Researcher: What surface does the binder cover on this target, a glutathione S-transferase?

Modeller: A patch of neighbouring helices and loops, where aromatic and aliphatic side chains lie among charged ones. All structures and outcomes here are computed predictions, not measurements, and real binding may differ.

Researcher: The target sequence is: MLMDGAEDFRTKYVGMIYQNYDTGKDKYIEELPDRLSKFEAILSHNKSGFLVGDKVSIADYSLFDVLLNHQVLCSSCLDSFPAVKSFVEKMAARPKIKAFLESDAYKKLPINGNGKQ

The starting design, a 94-residue minibinder, is: LLELLDELGKENPKAGRKFVRYIRKRIRYVDKNVDDDEKKDEQIFKLVVSVDRVFIQIAMAEKLLKGGHPSKKAKKKYQKSFKKMKKNILDILN

How do they fit together?

Modeller: The binder's third helix runs across the patch, from the target's Arg94 and Tyr61, past Phe100 and Asp65, to Tyr18. Its second and fourth helices touch the edges. Each candidate is built on and compared with the best design so far, which we call the template.

Researcher: What does p.Arg24Glu do in the binder's second helix?

Modeller: The candidate ranks about level with the template. Arg24 forms a salt bridge with the target's Glu7, whereas glutamate, matching that residue's charge, finds no stable partner. The bridge appears dispensable, and the template stays.

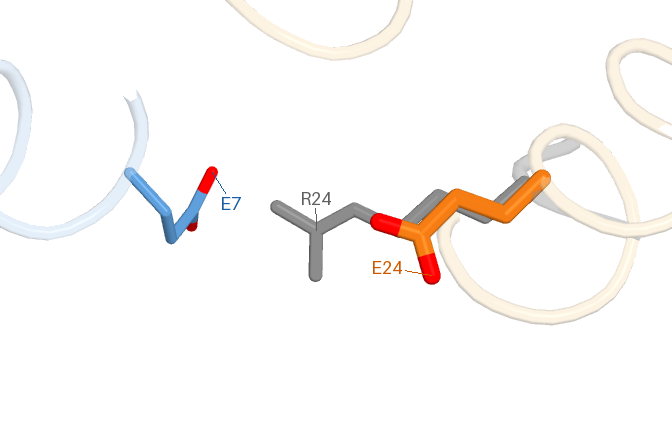
The p.Arg24Glu change near target Glu7, with the old side chain gray, the new one orange and target residues blue. Here and below, any dashes link polar atoms that lie close in one sampled model; a bond that most other predictions lack is treated as absent in the text.

Researcher: And p.Glu38Trp with p.Asn88Val?

Modeller: Computed binding holds steady, so neither is kept. Trp38 rests on the target's Lys96, as glutamate does. Val88 gives up a hydrogen bond to the backbone of target Lys108, but still touches Lys108 and Leu109 and adds Ala105, perhaps an even trade of polar for nonpolar contact.

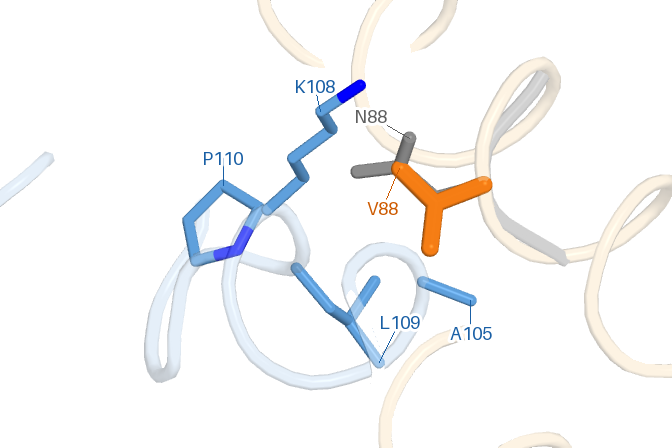
The p.Asn88Val change with target Ala105, Lys108, Leu109 and Pro110.

Researcher: What about p.Val48Tyr in the third helix?

Modeller: The ranking hardly moves. Valine touches the target's Tyr61, and the larger ring also reaches Met3, Ile58 and Ser62. Meanwhile the binder's Phe45 loses contact with target Tyr61, which may offset the gain. Valine stays.

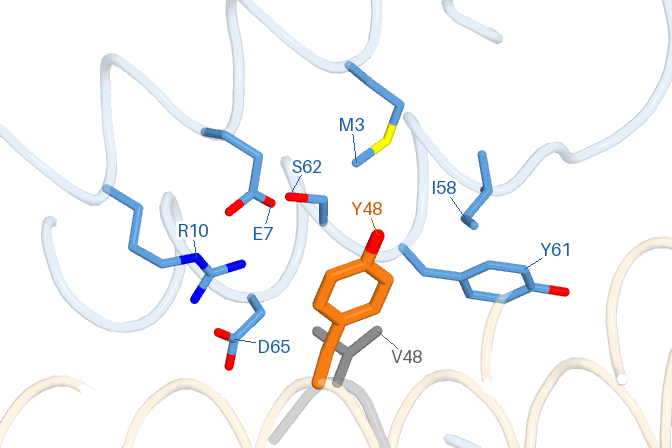
The p.Val48Tyr change among target Met3, Ile58, Tyr61 and Ser62.

Researcher: How does p.Ile92Met fare in the fourth helix?

Modeller: It makes no real difference and is set aside. Methionine keeps isoleucine's contacts with the target's Phe100 and Leu109, losing Ala105. Either nonpolar side chain seems to suit this spot.

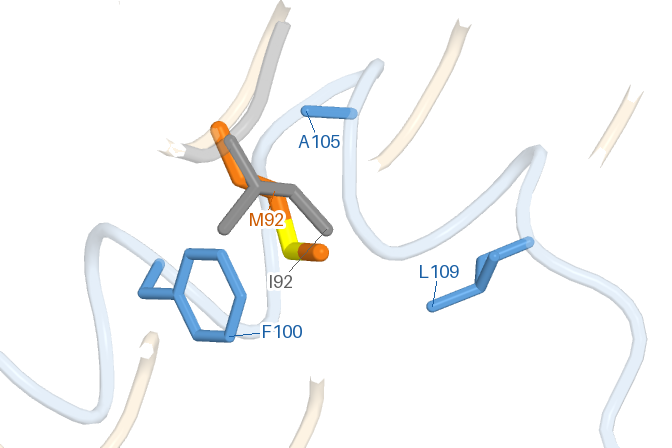
The p.Ile92Met change beside target Phe100, Ala105 and Leu109.

Researcher: Suppose we combine p.Glu42Ile and p.Val49Phe.

Modeller: The modelled interface is no better or worse, although the binder shifts position. Ile42 extends glutamate's contact with target Lys96 to Ile97 and Phe100. Phe49 leaves valine's partners, target Phe100 and Tyr106, for Asp65 and Leu109. The added bulk seems only to rearrange the fit, and the template stands.

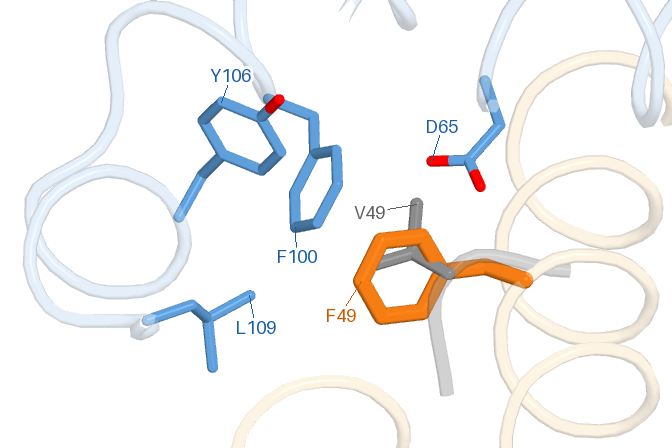
The p.Val49Phe change with target Asp65, Phe100, Tyr106 and Leu109.

Researcher: What happens with p.Asp41Ala and p.Phe45Trp?

Modeller: This candidate ranks far lower, with no reliable placement on the target, and is rejected. In the template, Asp41 hydrogen-bonds to target Tyr61 and forms a salt bridge with Arg94, while Phe45 nestles among target Tyr61, Phe64, Asp65, Ile97, Phe100 and Leu101. Alanine cannot make those polar side-chain links and tryptophan may be too large, but their effects cannot be separated.

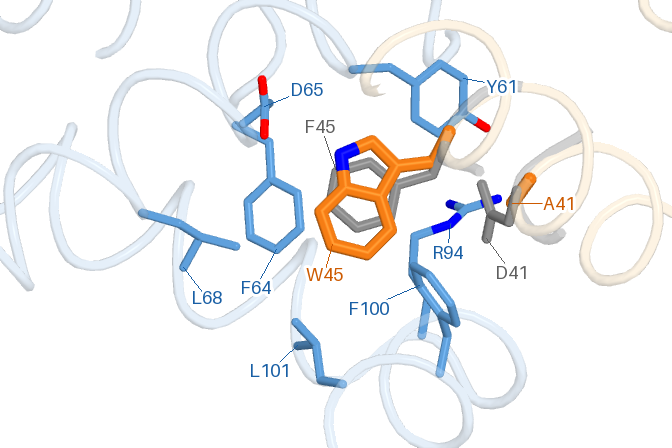
The p.Phe45Trp and p.Asp41Ala changes with target Tyr61, Phe64, Arg94 and Phe100.

Researcher: And p.Asp41Asn together with p.Ile92Asp?

Modeller: Computed binding drops sharply, and no dependable binding position emerges. Asparagine removes the charge that pairs with target Arg94, while Asp92 puts a charge where isoleucine meets the target's nonpolar Phe100 and Leu109. Either could be costly, and both are discarded.

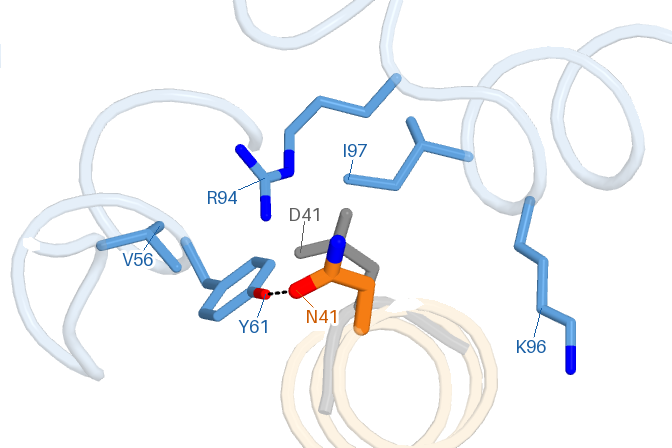
The p.Asp41Asn change near target Tyr61, Arg94 and Ile97.

Researcher: What does p.Lys63Arg bring, further along the third helix?

Modeller: It ranks much like the template. Lysine only grazes the target's Tyr18, while arginine hydrogen-bonds to its backbone. That bond brings no evident benefit, so lysine remains.

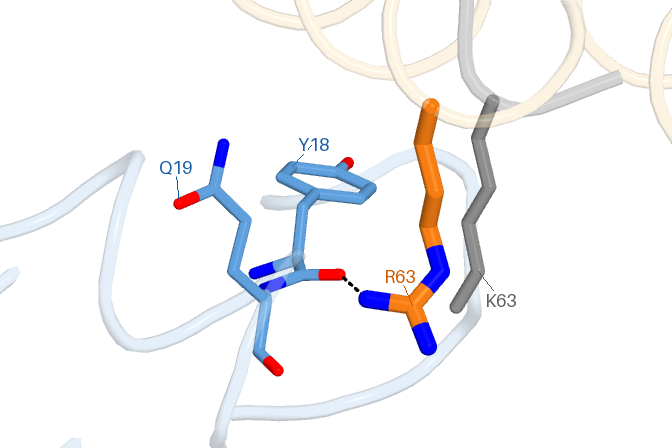
The p.Lys63Arg change beside target Tyr18 and Gln19.

Researcher: How about p.Val48Ile with p.Asp52Ile?

Modeller: Computed binding is essentially unchanged, and neither is adopted. Ile48 adds target Ser62 to valine's contact with Tyr61. Ile52 still touches target Arg10, but loses both aspartate's salt bridge to it and its unfavourable closeness to target Asp65. Those effects may cancel.

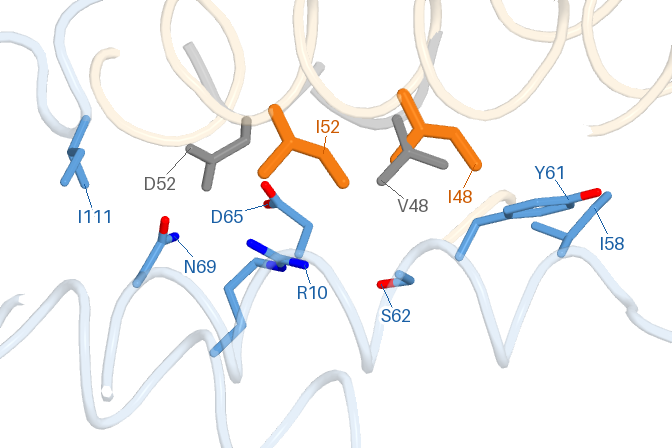
The p.Val48Ile and p.Asp52Ile changes with target Arg10, Tyr61, Ser62 and Asp65.

Researcher: What comes of p.Phe45Pro?

Modeller: The ranking stays about the same. Proline retains target Tyr61, Ile97 and Phe100 but loses Phe64, Asp65 and Leu101. Since it also tends to disrupt helices, the contacts do not explain this tolerance. The template keeps phenylalanine.

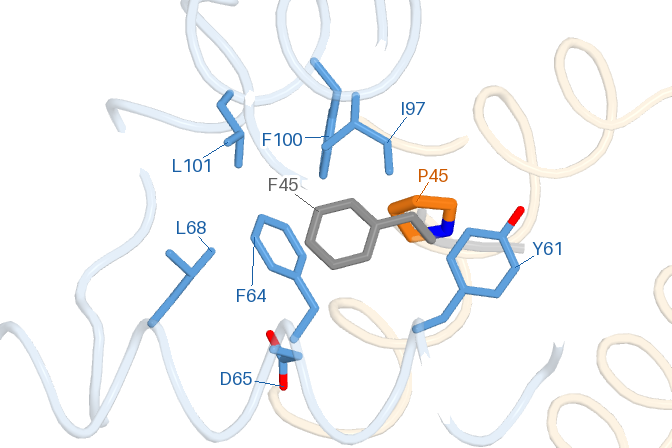
The p.Phe45Pro change among target Tyr61, Phe64, Ile97, Phe100 and Leu101.

Researcher: And p.Ile56Gly, in the same helix?

Modeller: The modelled interface improves greatly, making this the new template. Isoleucine presses against the target's Tyr18 and Asn112, whereas glycine only brushes Tyr18. Elsewhere, binder Arg53 gains contact with target Pro110, and binder Met60 with target Asn114. Removing the branched side chain plausibly lets the helix settle against that loop, though the contacts alone do not establish this.

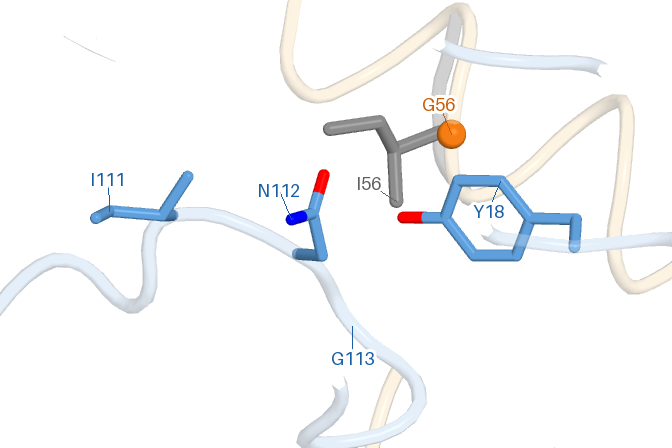
The p.Ile56Gly change near target Tyr18, Ile111, Asn112 and Gly113.

Researcher: On that template, what do p.Asp37Tyr and p.Asp41Met do?

Modeller: They leave computed binding about where it is and are not retained. Tyr37 lies against target Val56 and Arg94, which Asp37 scarcely reaches. Met41 loses aspartate's hydrogen bonds and salt bridge but adds contacts with target Val56 and Met91. The binder's Glu38 now pairs with target Arg94, so a substitute bridge and broader packing may compensate.

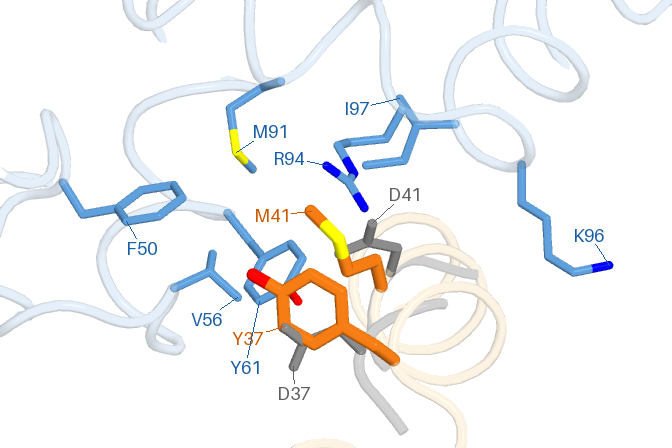
The p.Asp41Met and p.Asp37Tyr changes with target Val56, Tyr61, Met91 and Arg94.

Researcher: What about p.Asp52Lys alongside p.Arg53Leu?

Modeller: The candidate ranks higher, and both changes enter the template. Asp52 pairs with target Arg10 but sits near the like-charged Asp65; lysine forms a salt bridge with Asp65 instead. Leu53 gives up arginine's contacts along target Leu109 to Ile111, including a backbone hydrogen bond, and only skims Leu109. Binder Asp91 also gains a bridge to target Lys108. Turning repulsion into attraction is a plausible explanation, but neither change is seen alone.

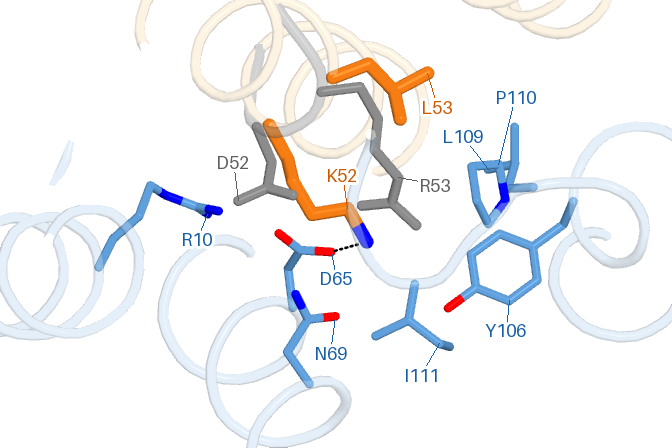
The p.Asp52Lys and p.Arg53Leu changes with target Arg10, Asp65, Leu109 and Pro110.

Researcher: How do p.Arg24Ser and p.Lys84Ala compare?

Modeller: The modelled interface is about as good as before, and the template stays. Serine loses the salt bridge to target Glu7, again suggesting it matters little. At binder position 84, neither lysine nor alanine has a lasting target contact.

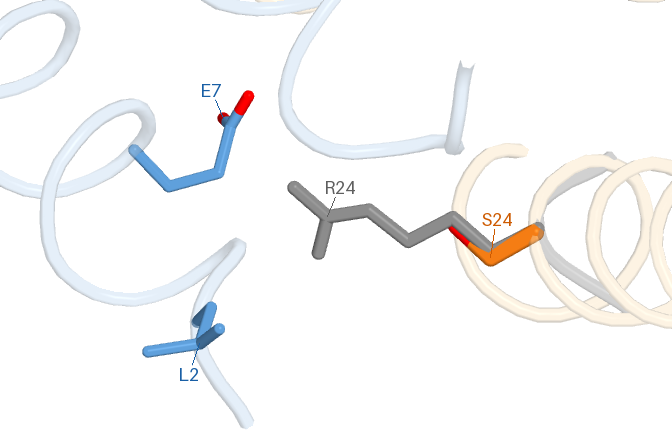
The p.Arg24Ser change near target Leu2 and Glu7.

Researcher: And p.Ile44Pro with p.Met60Gln?

Modeller: The modelled interface deteriorates markedly, so both are dropped. Pro44 touches target Tyr61 as isoleucine does, but may distort the helix. Gln60 keeps target Tyr18 while losing methionine's contacts with Gly113 and Asn114. Either might be responsible, and the tolerated proline at binder position 45 cautions against blaming proline automatically.

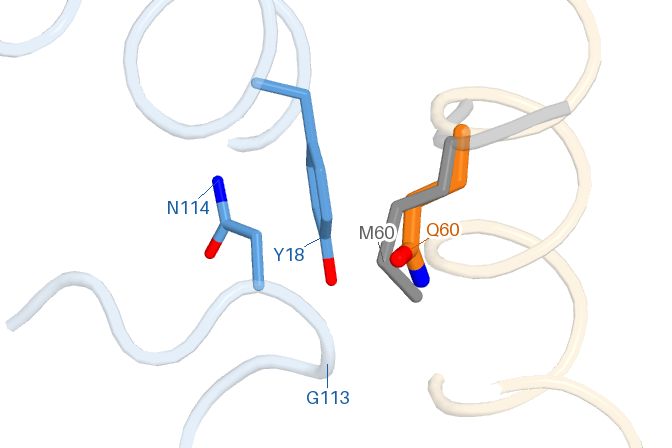
The p.Met60Gln change with target Tyr18, Gly113 and Asn114.

Researcher: What is the effect of p.Val49Leu plus p.Lys84Glu?

Modeller: Computed binding goes down, and the template is kept. Leu49 touches the same target residues as valine, Phe100 and Tyr106, and position 84 still has no stable partner. Binder Lys52 stops packing against target Asp65 and gains hydrogen bonds to Asn69 and the Ile111 backbone. That hints at an altered fit, but the cause is unclear.

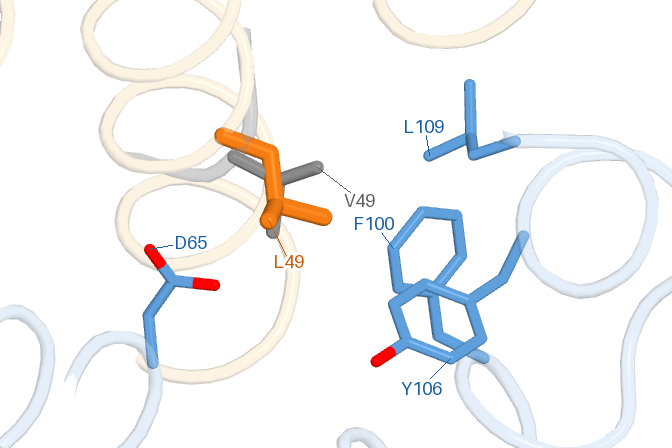
The p.Val49Leu change beside target Asp65, Phe100, Tyr106 and Leu109.

Researcher: What if p.Asp41Asn is paired with p.Ala59His?

Modeller: That candidate ranks lower and is not carried forward. Asn41 hydrogen-bonds to target Tyr61 and Arg94 but cannot form the salt bridge. His59 adds target Val14 to alanine's contact with Tyr18, while binder Val49 loses target Phe100 and Tyr106. The missing charge may hurt, or the larger histidine may displace the helix.

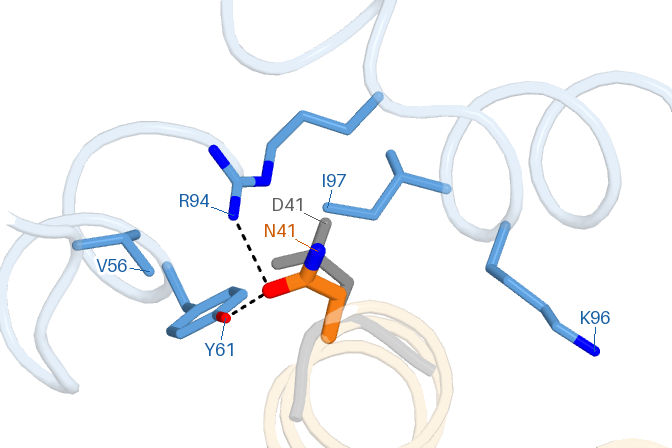
The p.Asp41Asn change with target Val56, Tyr61, Arg94 and Ile97.

Researcher: How does p.Phe45Tyr with p.Ile92Val turn out?

Modeller: There is no appreciable shift in ranking, so neither is taken up. Tyr45 keeps phenylalanine's contacts except target Leu101, and Val92, like isoleucine, touches target Phe100 and Leu109. Both sites seem to accept a similar side chain.

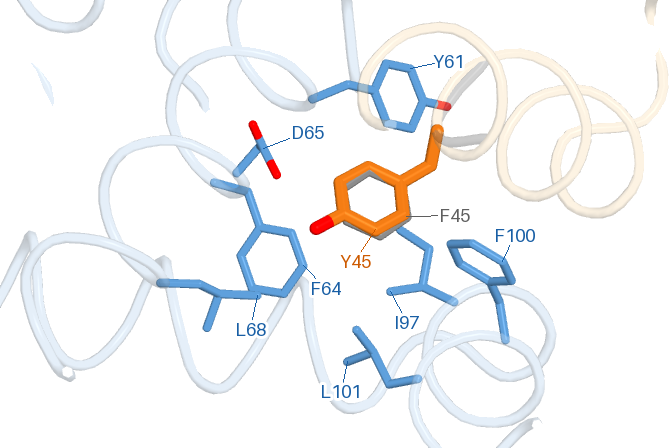
The p.Phe45Tyr change among target Tyr61, Phe64, Asp65, Phe100 and Leu101.

Researcher: And p.Asp41Ile by itself?

Modeller: Computed binding falls steeply, so aspartate stays. Isoleucine still lies against target Tyr61, Arg94 and Ile97, but the hydrogen bonds and salt bridge vanish. This lone change suggests those polar links matter when nothing replaces them; the Met41 candidate has extra packing and a substitute bridge.

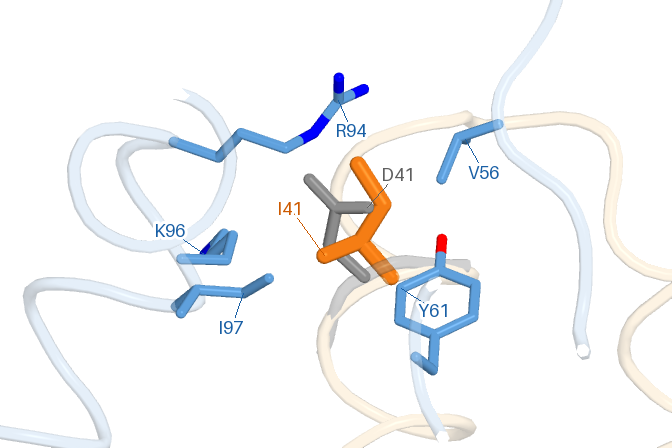
The p.Asp41Ile change beside target Tyr61, Arg94 and Ile97.

Researcher: Which design is best overall?

Modeller: The one carrying p.Ile56Gly, p.Asp52Lys and p.Arg53Leu. It ranks far higher than the start, and its interface is predicted with confidence.

Its sequence is: LLELLDELGKENPKAGRKFVRYIRKRIRYVDKNVDDDEKKDEQIFKLVVSVKLVFGQIAMAEKLLKGGHPSKKAKKKYQKSFKKMKKNILDILN

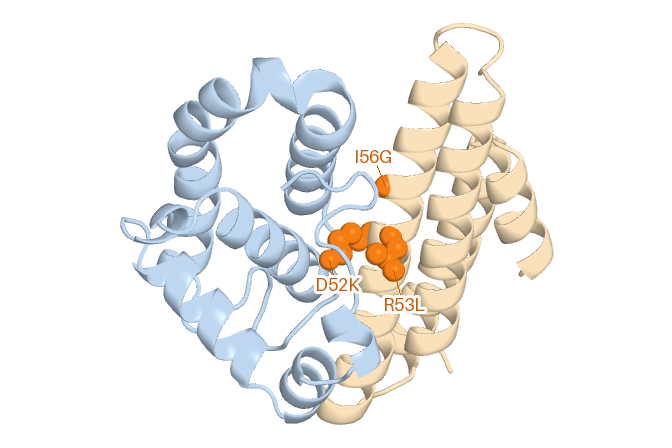
The final complex, with the target pale blue, the binder pale orange and side chains differing from the start as orange spheres.

Researcher: So what does this target want from a binder?

Modeller: The predictions favor aspartate at binder position 41, engaging target Tyr61 and Arg94, and glycine rather than isoleucine at 56, facing target Tyr18. They also favor lysine at 52, opposite target Asp65, together with leucine at 53, though those are supported only as a pair.

Between these sites, the best design covers the target's patch around Tyr61 and Phe100 with nonpolar Ile44, Phe45, Val48, Val49 and Ile92, while its Met60 reaches the target's Gly113 and Asn114. Binder positions 45, 48 and 92 tolerate some variation, but extra bulk brings no predicted gain, and the charge at 24 appears optional.

The clearest thing to avoid is removing Asp41's polar links without compensation. Binder Trp45, Asp92, Pro44, Gln60, His59 and Leu49 also warrant caution, as does Glu84, though each appears only in a lower-ranking pair and cannot be blamed individually.